# Swaps in an antibody against CowN

The target is the N(2)-fixation sustaining protein CowN from Dechloromonas aromatica.

Target sequence: MPQDCACRKTDRYVSFQDIDCTGNARRLMEHLDRQLSIPGRSTAFWEYFAKKRAGSAAAKPDDLFLIHSNINQFREFFEQWNDSDALSLLLQIEEECC

Starting antibody Fv, numbered sequentially along each chain: VH: EVQLVESGGGLVQPGRSLRLSCTASGFTFSSGFVDWVRQAPGKGLEWVAEILILPDISHTEYAESVKGRFTISRDDSKSIVYLQMNSLRTEDTALYYCTRLYSVYDDDGTSVLMDVWGKGTTVTVSS VL: DIQMTQSPSSVSASVGDRVTITCRASQSNPFFLNWYQQKPGKAPKLLIYKAKILASGVPSRFSGSGSGTDFTLTISSLQPEDFASYFCQQSSLDSYTFGGGTKVEME

The predicted pose of the binder on its target:
């Protein structure tokens, strides 16, 4: 279960809304997969990453963990290919989903 | 055209060593995963080992049955992947295939599959 | 490790028959199951990936189905070139597990 993000530094409201960290992580992975399906955009790192998404027999990491563990790779990739919607979503995940 | 050729198989006694080679054409090994899969006579397929080397990532994995005895390595200057097999046992007798992994990316996500296989090289471990 | 149970271990069939092969994984995997065909004396050939998508050049008489832990390969009308062994396979970062195989042979 994704944890509510304590990184929401400016949220001073007396009420809170549920943050869909699992859903947002899944949506970011959908952006990644669309980009990687375009010929010439995958690299050996993303091949390695694909195997990390499968996990091991002992453990399978969730999407949020994989995104945070590789945040700079995601940012550089989406910047390289000018996916501004994915960059905005990545920033949202960084701010809301520690 | 991507092709893989295995070599180095032969007849050896238990406890001895043998080194297999996998040579590629049509791609370089630095661009993707390379795996060894073996098949004992009349039996099914068994994955053996895997290698990928990146500037910041050195990845090798081994099946439990060969850990500590087999070592996979790569010579980028020659586009060759090696499988060093030490302390060989009769149950290591098999046809050894070299194979390349291929990733498929689509709306449902990513899968990794073995799309290019060599013809194999035979290792027989017998007294 | 993920255990793959494939059945039957062999099937005798005639040209034109419908053949069904099953594969059961010990746990669910976000990657779909792959199927390989291996003819005698040849290397395996990818047949189906993501449980149901045919690899390039694979005839439409082959189909795959299932998700989670239970998967099925079906040959709707067996042809002479389909007498072969079939393997399911599931992959992860640190291992690949093949099913035990199913030999489809002429009755």
């Amino acid at each position: 279960m994704p944890q509510d993000c304590a990184c929401r530094k400016t949220d001073r409201y007396v009420s809170f809304q549920d943050i869909d960290c699992t859903g947002n992580a899944r949506r970011l992975m959908e952006h990644l997969d669309r980009q990687l399906s375009i010929p010439g955009r995958s690299t050996a790192f993303w091949e390695y990453f694909a195997k990390k998404r499968a996990g091991s027999a002992a453990a399978k990491p969730d999407d949020l963990f994989l995104i945070h563990s590789n945040i700079n790779q995601f940012r550089e990739f989406f910047e390289q290919w000018n996916d501004s919607d994915a960059l905005s979503l990545l920033l949202q995940i960084e701010e809301e989903c520690c | 055209e991507v092709q893989l050729v295995e070599s180095g198989g032969g007849l050896v006694q238990p406890g001895r060593s043998l080194r297999l080679s996998c040579t590629a054409s049509g791609f370089t090994f630095s661009s993707g995963f390379v795996d060894w899969v073996r098949q004992a006579p009349g039996k099914g397929l068994e994955w053996v080992a895997e290698i990928l080397i990146l500037p910041d990532i050195s990845h090798t994995e081994y099946a439990e049955s060969v850990k500590g005895r087999f070592t996979i390595s790569r010579d980028d200057s020659k586009s060759i992947v090696y499988l060093q097999m030490n302390s060989l046992r009769t149950e290591d007798t098999a046809l050894y295939y070299c194979t390349r992994l291929y990733s498929v990316y689509d709306d449902d996500g990513t899968s990794v599959l073995m799309d290019v296989w060599g013809k194999g090289t035979t290792v027989t471990v017998s007294s | 490790d993920i255990q793959m149970t494939q059945s039957p271990s062999s099937v005798s069939a005639s040209v034109g028959d419908r053949v069904t092969i099953t594969c059961r994984a010990s746990q669910s995997n976000p990657f779909f199951l792959n199927w390989y065909q291996q003819k005698p004396g040849k290397a395996p050939k990818l047949l189906i990936y993501k449980a149901k998508i045919l690899a390039s050049g694979v005839p439409s008489r082959f189909s795959g189905s299932g998700s989670g832990t239970d998967f099925t390969l079906t040959i709707s009308s067996l042809q002479p070139e389909d007498f072969a062994s079939y393997f399911c396979q599931q992959s992860s970062l640190d291992s690949y597990t093949f099913g035990g195989g199913t030999k489809v042979e002429m009755e």

All structures and effects on binding here are computed predictions, not measurements.

## Round 1

Problem: Is predicted binding gained or reduced with heavy Y105R?

Solution: Reduced. The swap trades an aromatic ring in CDR-H3 for a flexible, positively charged side chain. Neither version can be placed reliably on the target, so contacts cannot explain the drop. The starting design remains the parent sequence, the best so far.

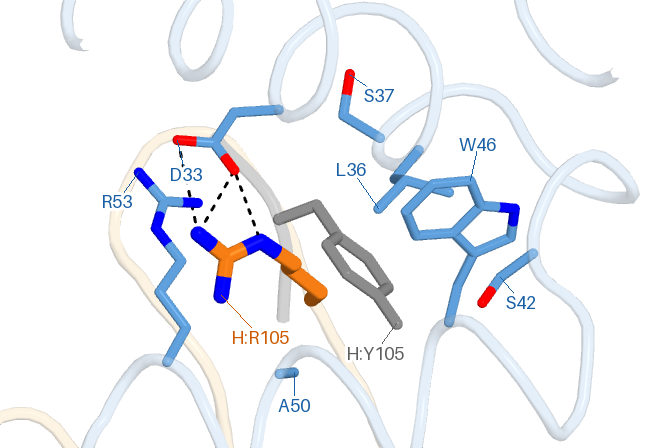
Heavy Y105R, old side chain gray and new orange, with target residues including L36, W46 and R53 in blue. The close-ups each come from a single predicted structure, whose polar contacts are dashed; a bond that most other predictions lack is treated as absent in the text.

## Round 2

Problem: Suppose heavy V104R + D106T + D107V were present. Would the antibody be predicted to become a poorer binder?

Solution: No, a better one. A credible pose now emerges, with heavy R104 lying against target L36 and S37 and hydrogen-bonding to the backbone of that leucine. Heavy T106 and V107 make no lasting contact. The arginine may help, as may removing negative charge from CDR-H3, but the effects cannot be separated. All three swaps enter the parent sequence.

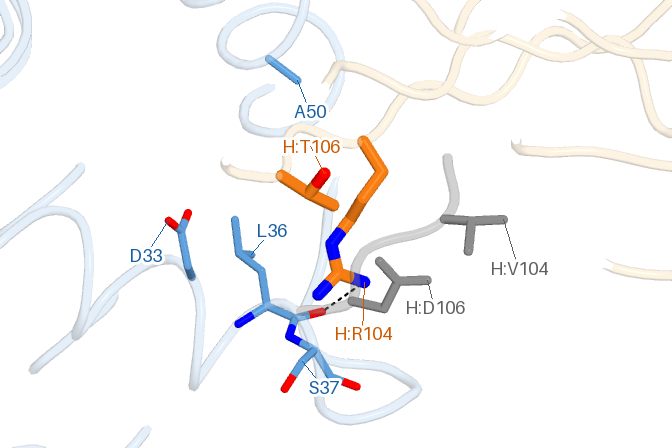
Heavy V104R + D106T with target D33, L36, S37 and A50, the old binder overlaid on the new pose.

## Round 3

Problem: For predicted binding, is heavy F33H + I57L + Y105W an upgrade or a downgrade?

Solution: A large downgrade. In the parent sequence, heavy F33 rests against target E47, Y48 and K51, heavy I57 against target F45 and Y48, and heavy Y105 against target A50 and R53. The variant has no dependable pose. Reshaping these side chains together plausibly spoils the fit, though no single swap can be blamed. None is kept.

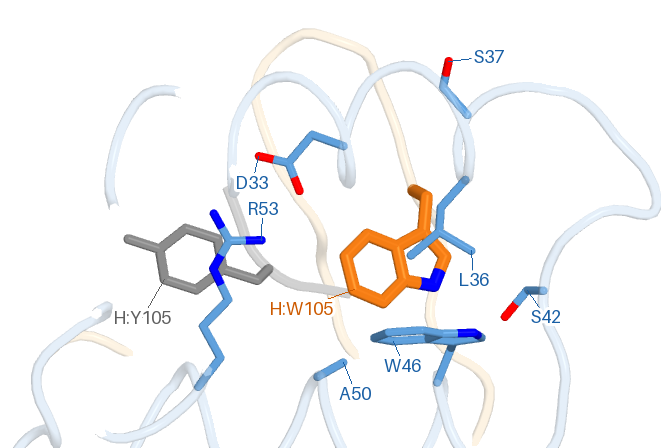
Heavy Y105W with target L36, W46, A50 and R53, the old binder overlaid on the new pose.

## Round 4

Problem: Is heavy S103V + light L93S expected to bind less well than the parent sequence?

Solution: No, better. Heavy S103 contacts target K51 and hydrogen-bonds to the backbone of target E47. Valine nestles against both and bonds to the glutamate through its own backbone. Light S93 keeps the leucine's contact with target G55 but not K51. Heavy R100 loses its salt bridge to target E47, and heavy R104 leaves target S37. Valine may suit the hydrocarbon stems of the charged target side chains, although either swap could drive the gain. Both carry forward.

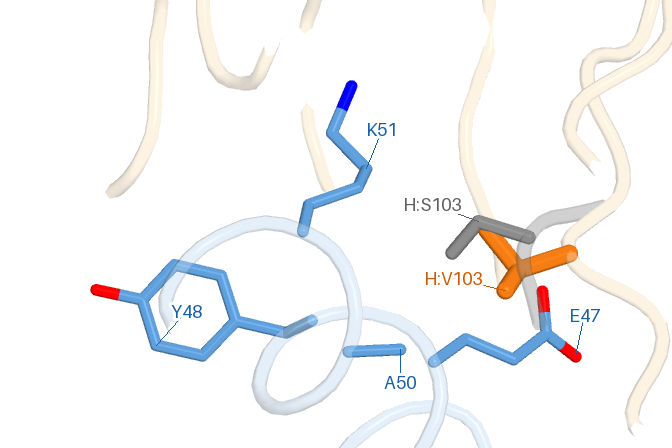
Heavy S103V with target E47, Y48, A50 and K51.

## Round 5

Problem: Does heavy S31L favour or disfavour modelled binding?

Solution: It favours it slightly. Heavy S31 in CDR-H1 only grazes target A44, the leucine finds no steady partner, and heavy H59 loses contact with target Y48. These contacts do not explain the small gain. The swap joins the parent sequence.

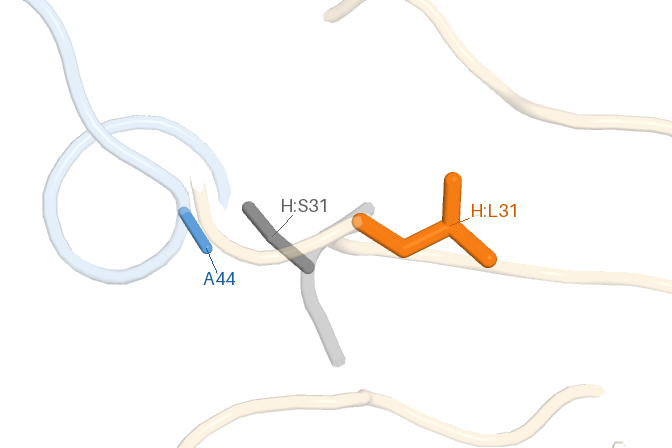
Heavy S31L with target A44.

## Round 6

Problem: Is computed binding gained or reduced with heavy V103S + light P30S + light S91T?

Solution: Greatly reduced. In the parent sequence, heavy V103 meets target E47 and K51, light P30 meets target A54 and S56, and light S91 has no stable contact. The variant cannot be placed with confidence. The new serines offer less nonpolar surface, a possible cause that this combination cannot establish. The parent sequence stands.

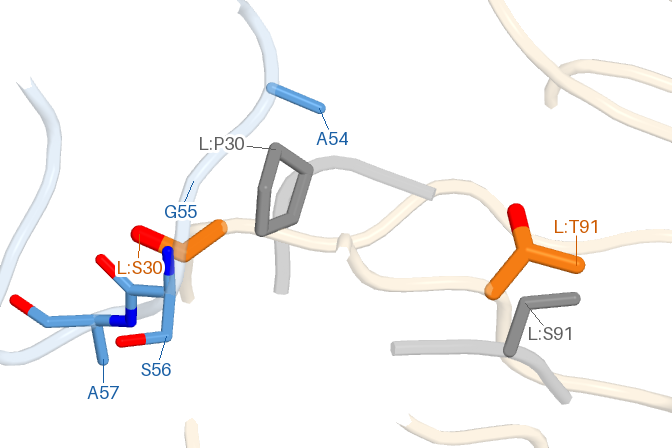
Light P30S + S91T with target A54, G55, S56 and A57.

## Round 7

Problem: Suppose heavy I57M + light Q27F + light P30H were present. Would a poorer binder be expected?

Solution: Yes, a much poorer one. Heavy M57 retains target Y48 but loses F45, light F27 gives up target A57, and light H30 exchanges target A54 and S56 for K60. As the pose shifts, heavy L54 also leaves target F45, and heavy V103 leaves target K51. Uncovering the hydrophobic phenylalanine may contribute to the drop. The swaps are discarded.

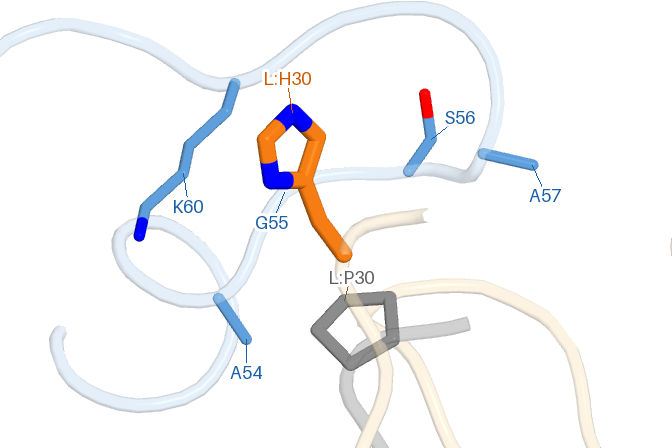
Light P30H with target A54, S56, A57 and K60.

## Round 8

Problem: Is heavy Y105F + V112F a predicted upgrade or downgrade for binding?

Solution: Neither; a sideways move. Heavy Y105 lies along target A50, R53 and A54 and hydrogen-bonds to target K60. In a shifted pose, phenylalanine, which lacks the hydroxyl, sits among target L36, S42, W46, E47 and A50. Heavy F112 covers target A50, K51 and A54, where valine only brushes the lysine. The added packing may offset losses, including heavy I57's contact with target F45. The parent sequence stays.

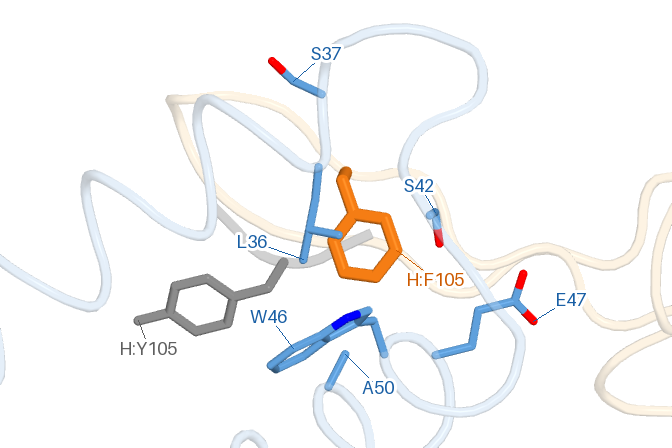
Heavy Y105F with target L36, S42, W46, E47 and A50, the old binder overlaid on the new pose.

## Round 9

Problem: Is light S92L predicted to bind less well than the parent sequence?

Solution: Yes, less well. This CDR-L3 position merely trades a faint contact with target K51 for one with target A54. However, the pose moves: despite new contacts elsewhere, heavy Y105 loses target R53 and its hydrogen bond to target K60, and heavy T110 loses target A54. The extra bulk seems to act indirectly, by changing how the antibody sits. The swap is dropped.

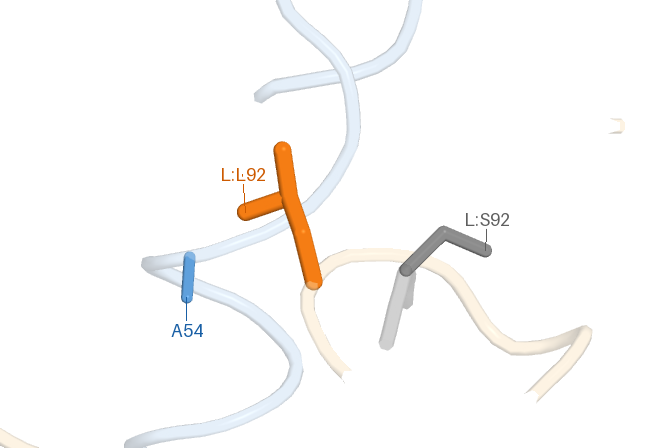
Light S92L with target A54, the old binder overlaid on the new pose.

## Round 10

Problem: Does heavy F33W + heavy T110Y + light S93W favour or disfavour predicted binding?

Solution: It strongly disfavours it. Heavy W33 keeps target E47, Y48 and K51. Heavy Y110 replaces simple contact with target A54 by hydrogen bonds to the backbone of target A50 and A54. Light W93 spreads over target Y48, K51, K52 and G55, which serine at most skims. Yet the pose shifts, taking heavy L54 and I57 off target F45 and heavy V103 off target K51. The larger rings may gain local contacts at the expense of the overall fit. None is retained.

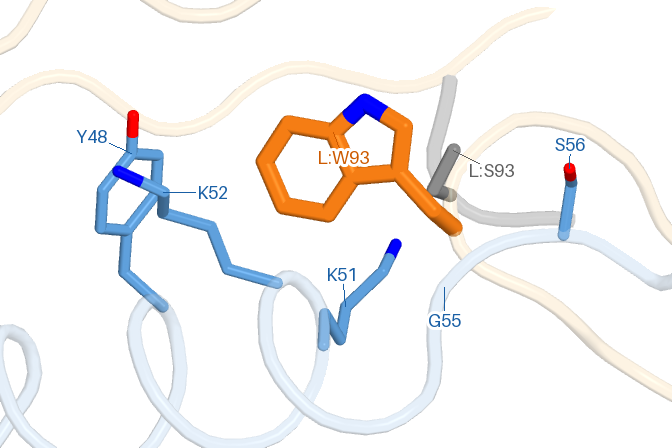
Light S93W with target Y48, K51, K52 and G55.

## Round 11

Problem: Is modelled binding gained or reduced with light P30E + S92L?

Solution: Reduced. Light E30 loses the proline's contacts with target A54 and S56, and light L92 has no consistent partner. The pose shifts, and heavy Y105 and T110 suffer the same losses as in round 9, so light S92L may account for much of the decline. The parent sequence is unchanged.

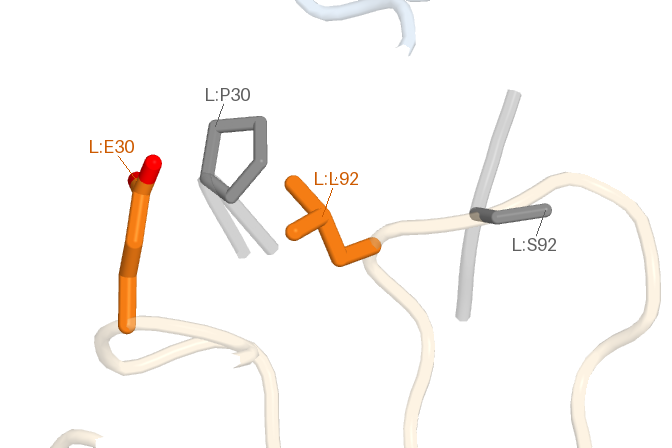
Light P30E + S92L, the old binder overlaid on the new pose, with no target residue near enough to draw.

## Round 12

Problem: Suppose heavy F33M + heavy Y105E + light F31G were present. Would the prediction be for a poorer binder?

Solution: Yes, a far poorer one. Heavy M33 keeps the phenylalanine's partners, but light G31 has no side chain to reach target A54. Heavy E105 abandons target R53, A54 and K60 and lies against target L36 and A50, close to the negative target D33. Charge repulsion and lost aromatic packing are both plausible causes. The swaps are set aside.

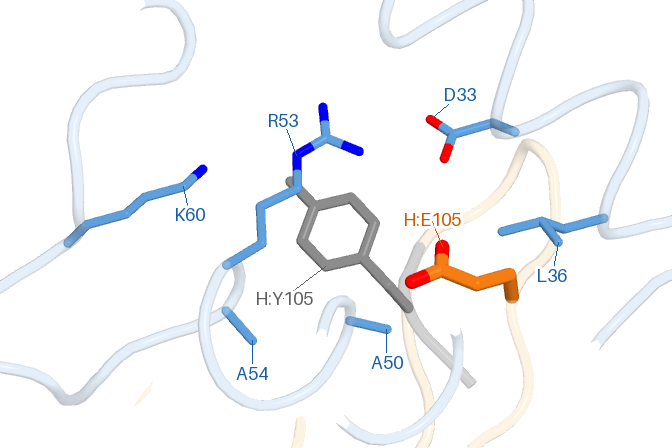
Heavy Y105E with target D33, L36, A50, R53 and K60.

## Round 13

Problem: For computed binding, is heavy I53E + heavy T110A + light P30D an upgrade or a downgrade?

Solution: Neither; it is about level. Heavy E53 loses only a marginal contact with target A44, and heavy A110 grazes target A50 instead of resting on A54. Light D30 leaves target A54 and S56 for a salt bridge with target K60. That pairing may compensate for losses in the shifted pose, such as heavy L54's contact with target F45. The parent sequence remains.

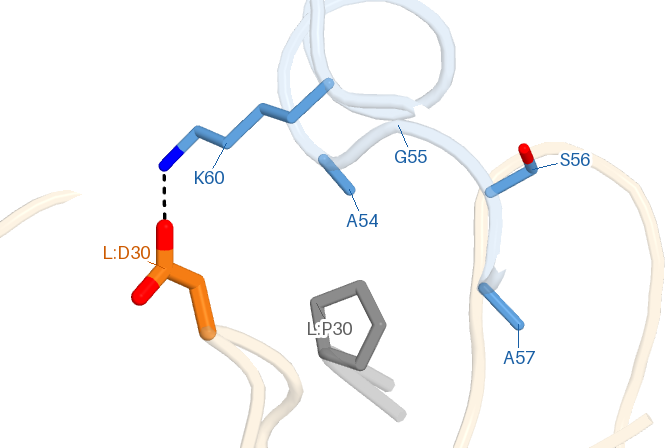
Light P30D with target A54, S56 and K60.

## Round 14

Problem: Is light Q27A expected to bind less well than the parent sequence?

Solution: No, about as well. Alanine loses the glutamine's contact with target A57, while heavy Y105 adds packing against target K60. The glutamine therefore appears dispensable, but the swap is not adopted.

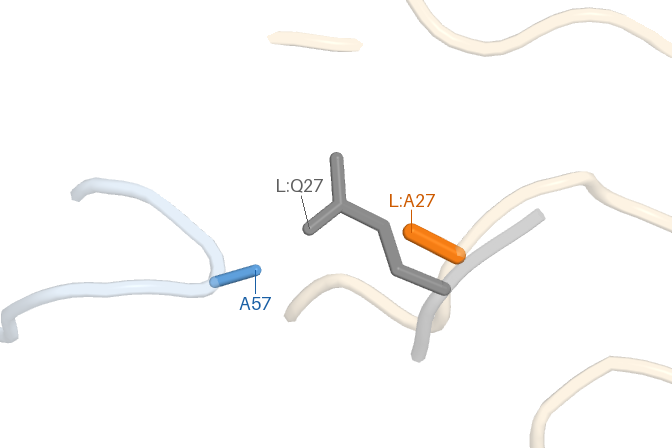
Light Q27A with target A57.

## What CowN wants from a binder

The best design carries heavy S31L + S103V + V104R + D106T + D107V and light L93S. It is predicted to bind far better than the start, with moderate confidence in its interface.

Final sequence: VH: EVQLVESGGGLVQPGRSLRLSCTASGFTFSLGFVDWVRQAPGKGLEWVAEILILPDISHTEYAESVKGRFTISRDDSKSIVYLQMNSLRTEDTALYYCTRLYVRYTVDGTSVLMDVWGKGTTVTVSS VL: DIQMTQSPSSVSASVGDRVTITCRASQSNPFFLNWYQQKPGKAPKLLIYKAKILASGVPSRFSGSGSGTDFTLTISSLQPEDFASYFCQQSSSDSYTFGGGTKVEME

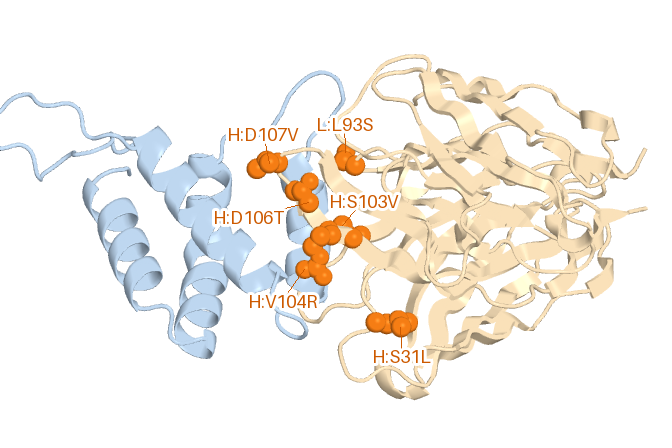
The final complex, target pale blue and binder pale orange, with side chains that differ from the start as orange spheres.

The predictions favour nonpolar and aromatic cover for the target's helical surface from A44 to A54. Heavy L52, L54 and I57 supply aliphatic side chains to the patch formed by target A44, F45 and Y48. Heavy F33 and V103 lie against target E47 and K51, while the lysine also takes a salt bridge from heavy E50 and a hydrogen bond from light Y96.

Further along, heavy Y105 covers target A50, R53 and A54 and bonds to target K60; phenylalanine is tolerated there alongside heavy V112F. Heavy T110 and light P30 and F31 gather around target A54, and light N29 reaches A57 in the target's loop.

The predictions disfavour arginine at heavy 105 and leucine at light 92. With less certainty, since the swaps come in groups, they also disfavour an acid near target D33, several enlarged side chains at once, and poses that pull both heavy L54 and I57 off target F45.